Mutating a minibinder against a DUF86 domain-containing protein

The target was a DUF86 domain-containing protein from Hyphomicrobiaceae.

Target sequence: MKAMKDVLIPLHDILSEIEFLHSIRDRSTFEQFKASSSDLRAAAYSVMVISEAVRRIPEDWLAEYPATPWHAIRSIGNKLRHEYQRVSEAILWGIIADSAVELEVTLRDMLGKRART

Starting minibinder sequence: MTIAEQVRAYAERHMERRGLTTPAVRREVEEIVARAVSRGARRERRGGPLSAEEIEQLLEVAFLEIDLLLDQAEAEARQ

Co-folded model of the target and the binder:
């Protein structure tokens, strides 16, 4: 019971960050996002947190969702930490507008399956 | 040029330049293309024809995904 709860923590962490990214998307146009250094930094931080948390999900769970680009998700955090200049505002917005929505669907399905076992 | 054509053209140039043209890499590139197209279609359902800015956003994410794919493939080849 406790071991299963601990292994679900990364899923909850990722979903919490995705909800934060949704709040940015819902209150901003892309132009407003680009003009807000605080939102840019907050979005970059949330993406780094998501990227790191995915590393803590069991590989056999990830394998059930082959359409999700797990390698890219794990790698983007490293780009943000070491090569931030290569991650444009357009990339961050695309993550907020498209990628985070897709990942939420995957993780809610994963969580539903694993919470029953 | 369509989003699919632009993403494929980017991938082909960079696979050739880096010497990473394999069936496995090509399969992954097609998955990236499919995601970019699907994202564009979803945006169109919400807001009508894609603006130049929206196309840029879709392409930049796809190009980053290709760069990350090729970085991984190159690292594996060097092991």
């Amino acid at each position: 019971m406790k071991a299963m709860k601990d292994v679900l923590i990364p899923l909850h962490d990722i979903l919490s960050e995705i909800e934060f990214l949704h709040s940015i998307r819902d209150r901003s146009t892309f132009e407003q996002f680009k003009a807000s250094s605080s939102d840019l930094r907050a979005a970059a931080y949330s993406v780094m947190v998501i990227s790191e948390a995915v590393r803590r999900i069991p590989e056999d769970w990830l394998a059930e969702y082959p359409a999700t680009p797990w390698h890219a998700i794990r790698s983007i955090g490293n780009k943000l930490r070491h090569e931030y200049q290569r991650v444009s505002e357009a990339i961050l917005w695309g993550i907020i507008a498209d990628s985070a929505v897709e990942l939420e669907v995957t993780l809610r399905d994963m969580l539903g399956k694993r919470a029953r076992t | 040029m369509t989003i699919a054509e632009q993403v494929r053209a980017y991938a082909e140039r960079h696979m050739e330049r880096r010497g990473l043209t394999t069936p496995a890499v090509r399969r992954e590139v097609e998955e990236i293309v499919a995601r970019a197209v699907s994202r564009g279609a979803r945006r169109e359902r919400r807001g009508g024809p894609l603006s130049a800015e929206e196309i840029e956003q879709l392409l930049e994410v796809a190009f980053l995904e290709i760069d990350l794919l090729l970085d991984q493939a190159e690292a594996e080849a060097r092991q």

Every structure and outcome described here was computed, and none was measured.

The first mutant carried E53Q and ranked far worse than the starting design, which served as the reference. Binder Glu53, on helix 3, lay against target Phe30 and near the like-charged Glu31. Glutamine kept the Phe30 contact and hydrogen-bonded to Glu31. That exchange looked favorable, so the contacts did not explain the loss.

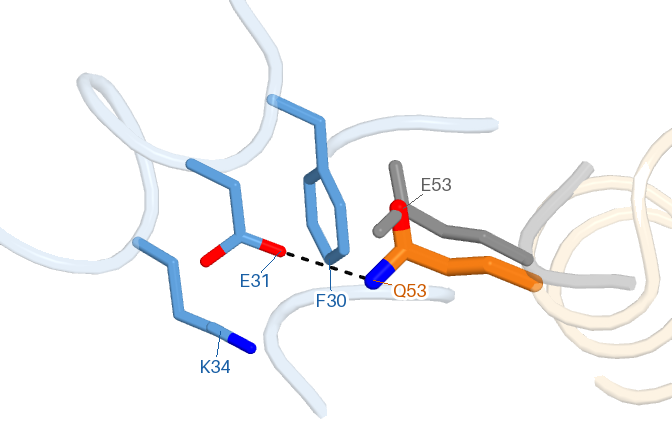
E53Q beside target Phe30, Glu31 and Lys34, with the old side chain gray, the new one orange and target residues blue. Here and below, any dashes link polar atoms that lie close in one sampled model; the description keeps to bonds found in a majority of the models.

With E65H, computed binding went down sharply. Binder Glu65, on helix 3, had only grazed target Pro69, yet the mutant could not be placed confidently on the target. So light a contact offered little explanation.

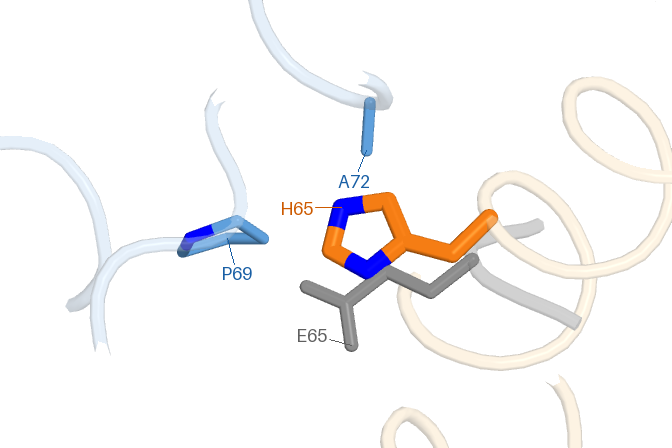
E65H with target Pro69 and Ala72.

Combining L58F and L64M was predicted to be strongly deleterious. On binder helix 3, Leu58 had brushed target Asp98, while Leu64 rested on Ile76 and Ile91, a natural hydrophobic match. No reliable complex emerged, and either the bulkier ring or the more flexible methionine could have been responsible.

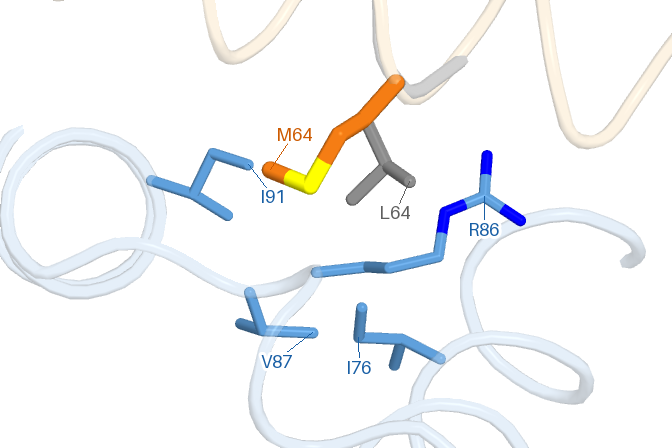
L64M, overlaid on the reference pose, with target Ile76, Arg86, Val87 and Ile91.

The pair E60S and V61A greatly reduced predicted binding. Binder Glu60 had hydrogen-bonded to target Ser88 and lain against Ala90 and Ile91, while its helix 3 neighbor Val61 met target Ile91 and Gly94. Shortening both may have left this largely nonpolar patch poorly covered, although the mutant's pose was too uncertain to tell.

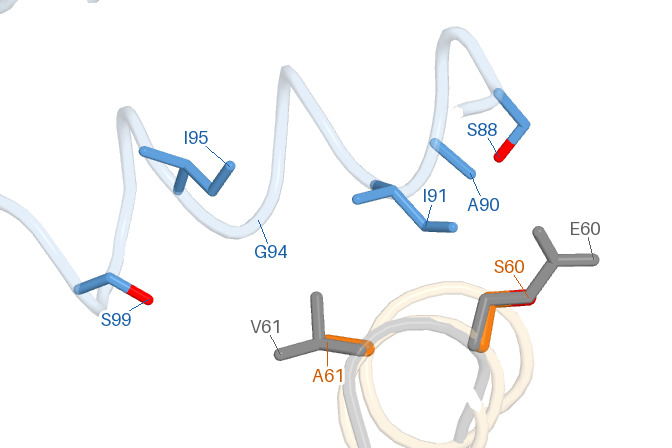
E60S and V61A with target Ser88, Ala90, Ile91, Gly94, Ile95 and Ser99.

Q72N was predicted to be neutral and was not kept. Binder Gln72, late in helix 3, had leaned on target His71, whereas the shorter asparagine made no lasting contact. The glutamine's contact therefore seemed to contribute little.

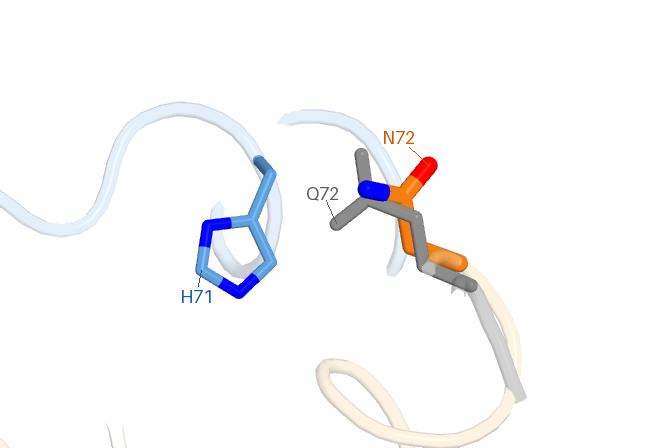
Q72N with target His71.

R35M was expected to hurt considerably. From helix 2, binder Arg35 had hydrogen-bonded to the backbone of target Ala67 and lain against Pro69. A methionine side chain is long but cannot donate that bond, which may be why the mutant had no dependable pose.

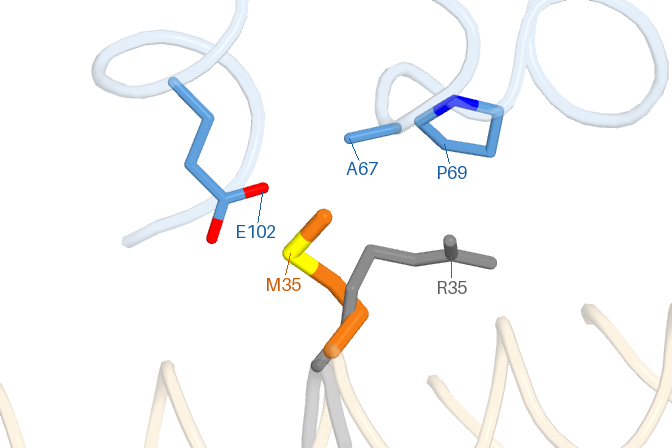
R35M with target Ala67, Pro69 and Glu102.

A mutant with R39H and Q57W ranked far worse. Binder Arg39, on helix 2, had contacted target Asp98 and formed a salt bridge with Glu102, and binder Gln57, on helix 3, had met target Ala90 and Trp93. The shorter, mostly uncharged histidine may have suited the acids poorly, or tryptophan may have crowded its site. The modelled complex was too uncertain to distinguish these ideas.

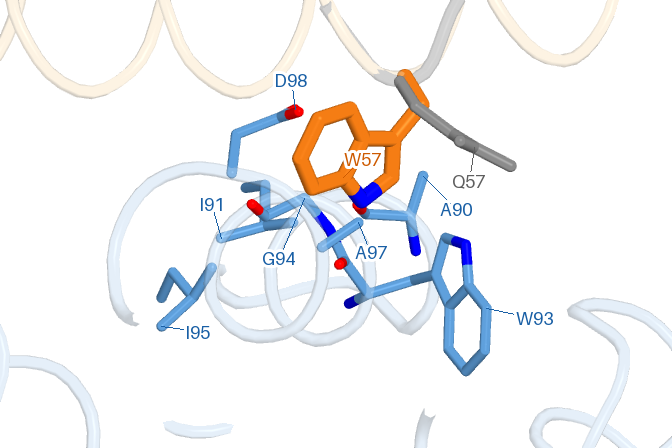
Q57W, overlaid on the reference pose, with target residues including Ala90, Trp93 and Gly94.

E31M improved predicted binding, and this mutant became the reference. Binder Glu31, on helix 2, had skimmed target Pro66, and methionine lightly touched both Pro66 and Ala67. An uncharged, greasy side chain plausibly suited these nonpolar loop residues better, though such faint contacts made the explanation tentative.

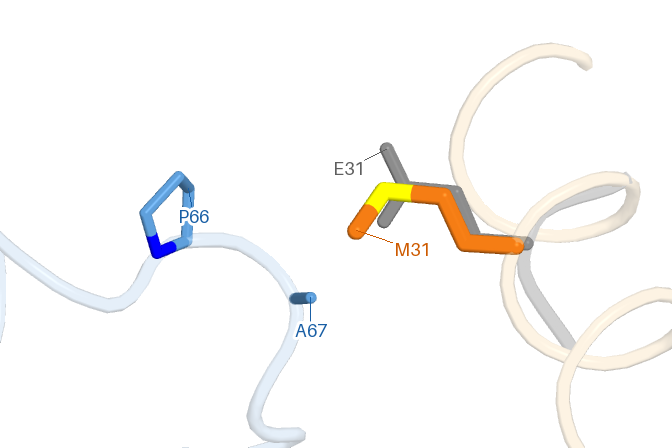
E31M with target Pro66 and Ala67.

Adding R35Y and L68A sent computed binding far down. Binder Tyr35 kept the arginine's partners and added a hydrogen bond to the backbone of target Thr68. On helix 3, binder Leu68 had covered target Ala72, Ser75 and Lys79, but alanine reached only Ala72. Binder Glu65 gained a contact with that same residue, while Glu60 lost target Ala90, and binder Val61 and Leu64 both lost target Ile91. Looser packing along helix 3 may have outweighed the extra bond.

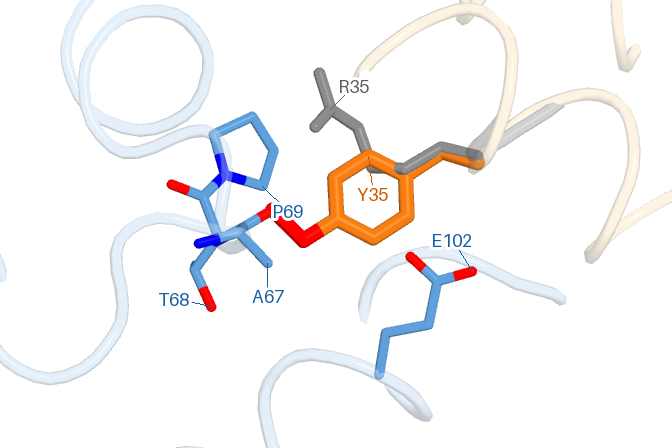
R35Y with target Ala67, Thr68, Pro69 and Glu102.

Together, E60S and Q72K were predicted to be beneficial, and both joined E31M in the reference. Binder Ser60 only brushed target Ala90 and Ile91, where glutamate had packed. Binder Lys72 stayed against target His71 without the hydrogen bond that glutamine made in the previous reference. The contacts did not explain the gain, though a more positive binder may have suited the site's acidic residues. Since serine was acceptable here, suspicion for the earlier E60S and V61A loss shifted toward V61A.

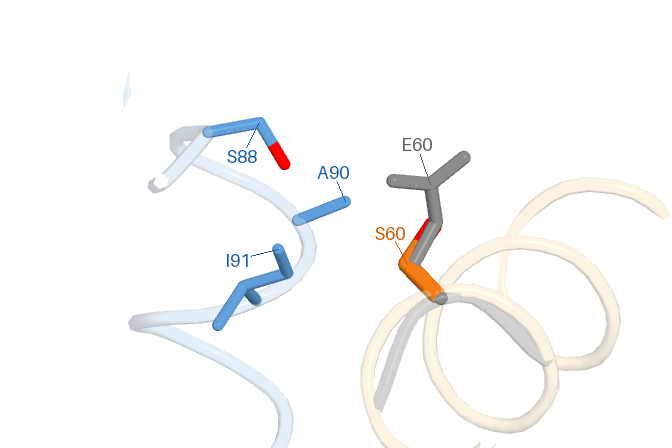
E60S with target Ser88, Ala90 and Ile91.

Predicted binding was much reduced by Q57R. Binder Gln57 had nestled among target Phe30, Ala90 and Trp93, and arginine lost Trp93. Although binder Arg39 gained a hydrogen bond to target Ser99, binder Glu53, Val61 and Leu64 lost their respective contacts with target Phe30, Ile91 and Ile76. The longer, charged side chain apparently disturbed how the helix sat.

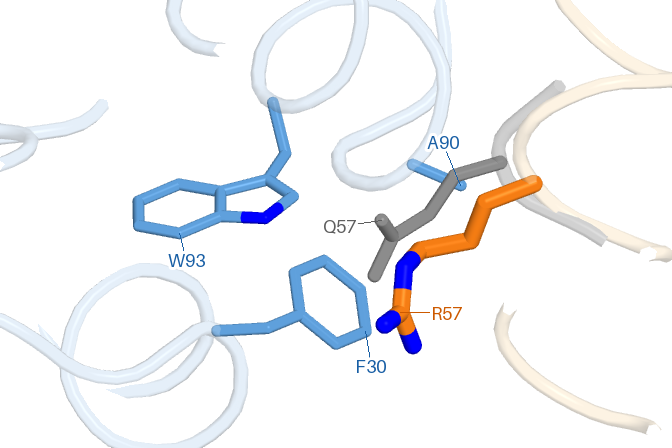
Q57R with target Phe30, Ala90 and Trp93.

The helix 2 mutations R42Y and R46I together ranked far worse than the reference. Binder Arg42 had formed a salt bridge with target Glu102, and binder Arg46 had just reached target Ala97. Neither replacement held a steady contact. Removing positive charge near an acidic patch was a plausible cause.

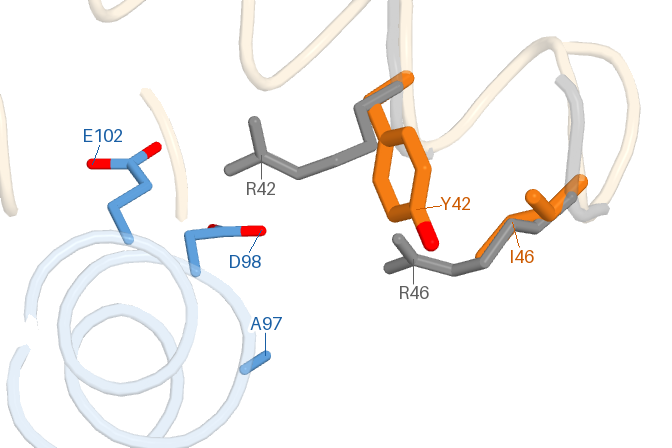
R42Y and R46I with target Ala97, Asp98 and Glu102.

With L58I and L68F, computed binding went up, and both were carried forward. Binder Ile58 grazed target Asp98, as leucine had. Binder Phe68 retained target Ala72, Ser75 and Lys79, added Ile76, and made a backbone hydrogen bond to His71. Meanwhile, binder Leu64 lost target Ile76, and binder Asp71 lost its salt bridge to target Lys79. The ring may have covered this helical surface well enough to compensate, but its effect was not separated from that of L58I.

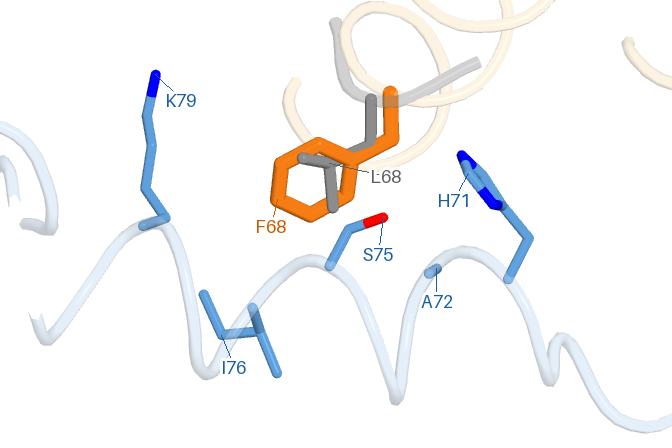
L68F with target His71, Ala72, Ser75, Ile76 and Lys79.

E53W with F68Y was expected to hurt badly. Binder Trp53 kept target Phe30 and hydrogen-bonded to Glu31, echoing the unfavorable E53Q. Binder Tyr68 held target Ala72, Ser75 and Ile76 but lost Lys79 and the bond to His71. The added hydroxyl, the loss of binder Glu53, or both may have mattered.

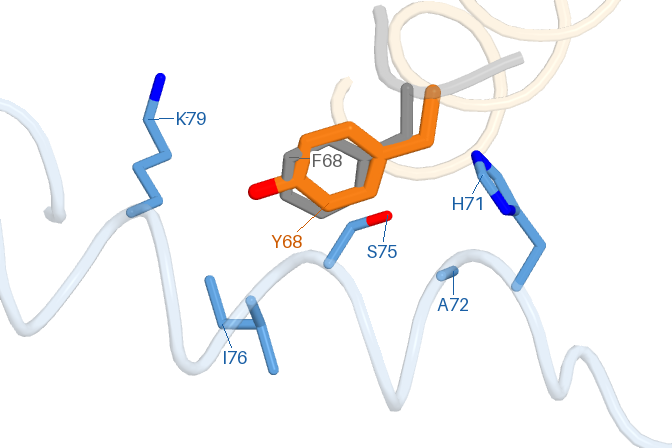
F68Y with target His71, Ala72, Ser75, Ile76 and Lys79.

Introducing S60E and K72E was predicted to be highly deleterious. Binder Ser60 had lightly touched target Ala90 and Ile91, and binder Lys72 had rested on target His71. With two added acids, the mutant found no trustworthy pose. This fitted the idea that negative charge was unwelcome at one or both positions.

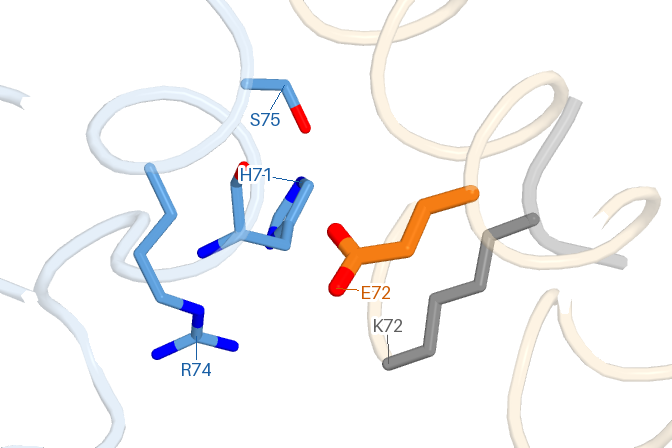
K72E with target His71, Arg74 and Ser75.

R39K left predicted binding essentially unchanged, so the reference kept arginine. Binder Lys39 still lay against target Asp98 and Glu102, trading the Glu102 salt bridge for a hydrogen bond to Ser99. A long, positive side chain seemed sufficient, even without that particular bridge.

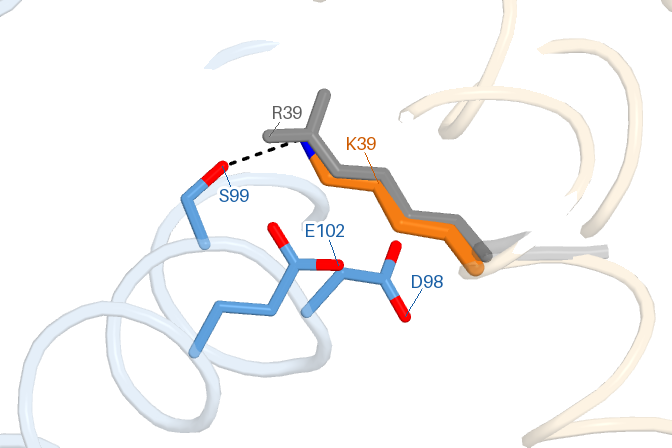
R39K with target Asp98, Ser99 and Glu102.

The M31L mutant ranked about level with the reference and was not adopted. Binder Leu31 lost the methionine's faint contacts with target Pro66 and Ala67. The earlier gain from E31M may therefore have owed more to removing glutamate than to touching the loop.

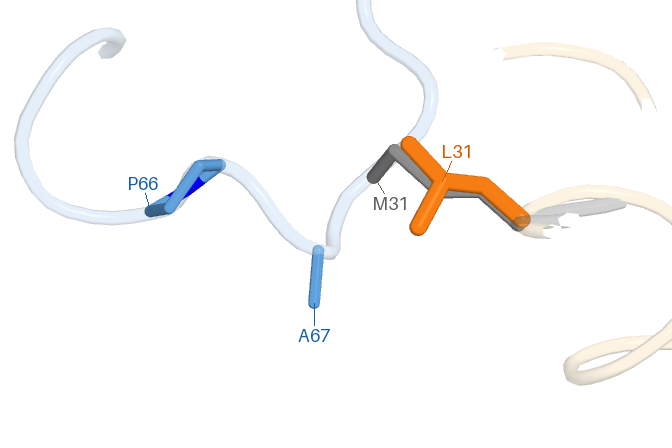
M31L with target Pro66 and Ala67.

Computed binding went down with E56P and F68L. Binder Glu56 had sat against target Ala90, which proline scarcely reached, and binder Leu68 gave up target Ile76 and the bond to His71. Elsewhere, binder Gln57 gained a hydrogen bond to target Trp93, and binder Ser60 and Leu64 settled onto target Ile91 and Ile76, respectively. Proline may have strained helix 3, or the missing ring may have outweighed these gains.

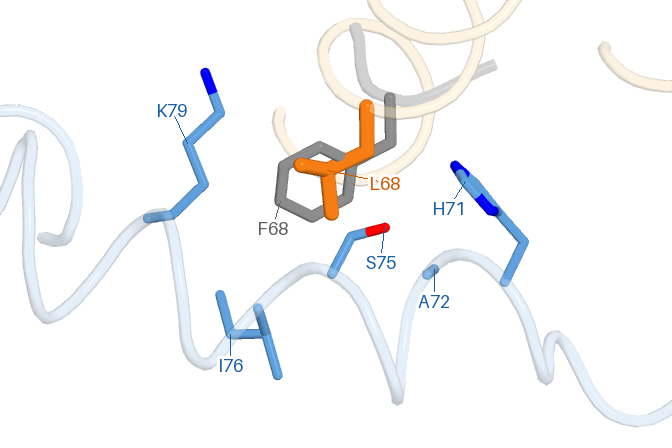
F68L with target His71, Ala72, Ser75, Ile76 and Lys79.

Pairing R35Y with I58F sharply reduced predicted binding. Binder Arg35 had held the target loop at Ala67 and Pro69, and binder Ile58 had skimmed target Asp98. The mutant's placement was unreliable. Both new residues had appeared in earlier unfavorable pairs, but neither was tested alone.

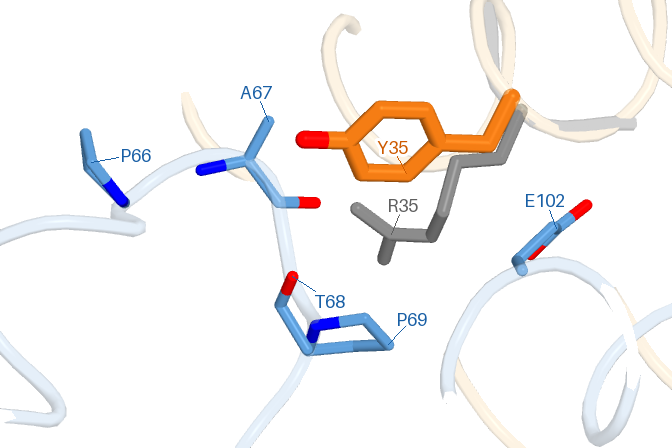
R35Y, overlaid on the reference pose, with target Pro66, Ala67, Thr68, Pro69 and Glu102.

The best design overall carried E31M, L58I, E60S, L68F and Q72K. It ranked far better than the start, and its interface was predicted with confidence.

Final sequence: MTIAEQVRAYAERHMERRGLTTPAVRREVEMIVARAVSRGARRERRGGPLSAEEIEQILSVAFLEIDFLLDKAEAEARQ

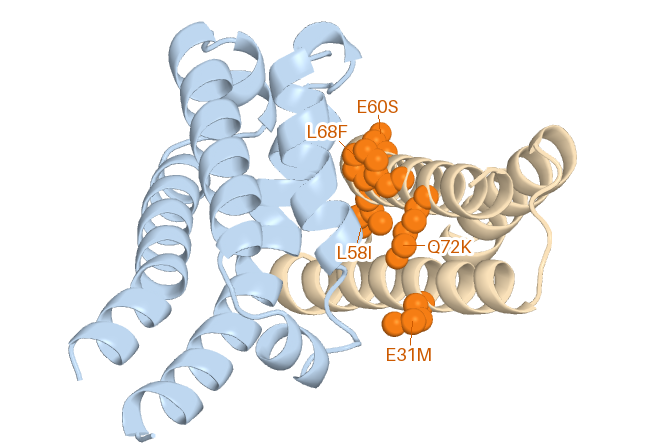
The final complex, with the target pale blue, the binder pale orange and side chains that differ from the start as orange spheres.

The predictions favored a binder with a hydrophobic face on helix 3. Binder Val61 and Leu64 covered target Ile91, and binder Phe68 spread over target Ala72, Ser75, Ile76 and Lys79, although these positions were only mutated in pairs. Near target Phe30 and Trp93, binder Glu53 was preferred to glutamine, and Gln57 to arginine. Helix 2 supplied long, positive side chains: Arg35 for the backbone of target Ala67, and Arg39, Arg42 and Arg43 along target Asp98, Val101 and Glu102, with lysine also accepted at binder position 39. At the binder's edges, the predictions favored methionine or leucine at 31 and the combination of Ser60 and Lys72.

They argued against stripping arginines from helix 2, shrinking the hydrophobic face, or placing acids at both 60 and 72. Proline at 56, phenylalanine at 58 and tyrosine at 35 or 68 appeared only in pairs that ranked worse, making them choices to avoid on weaker evidence.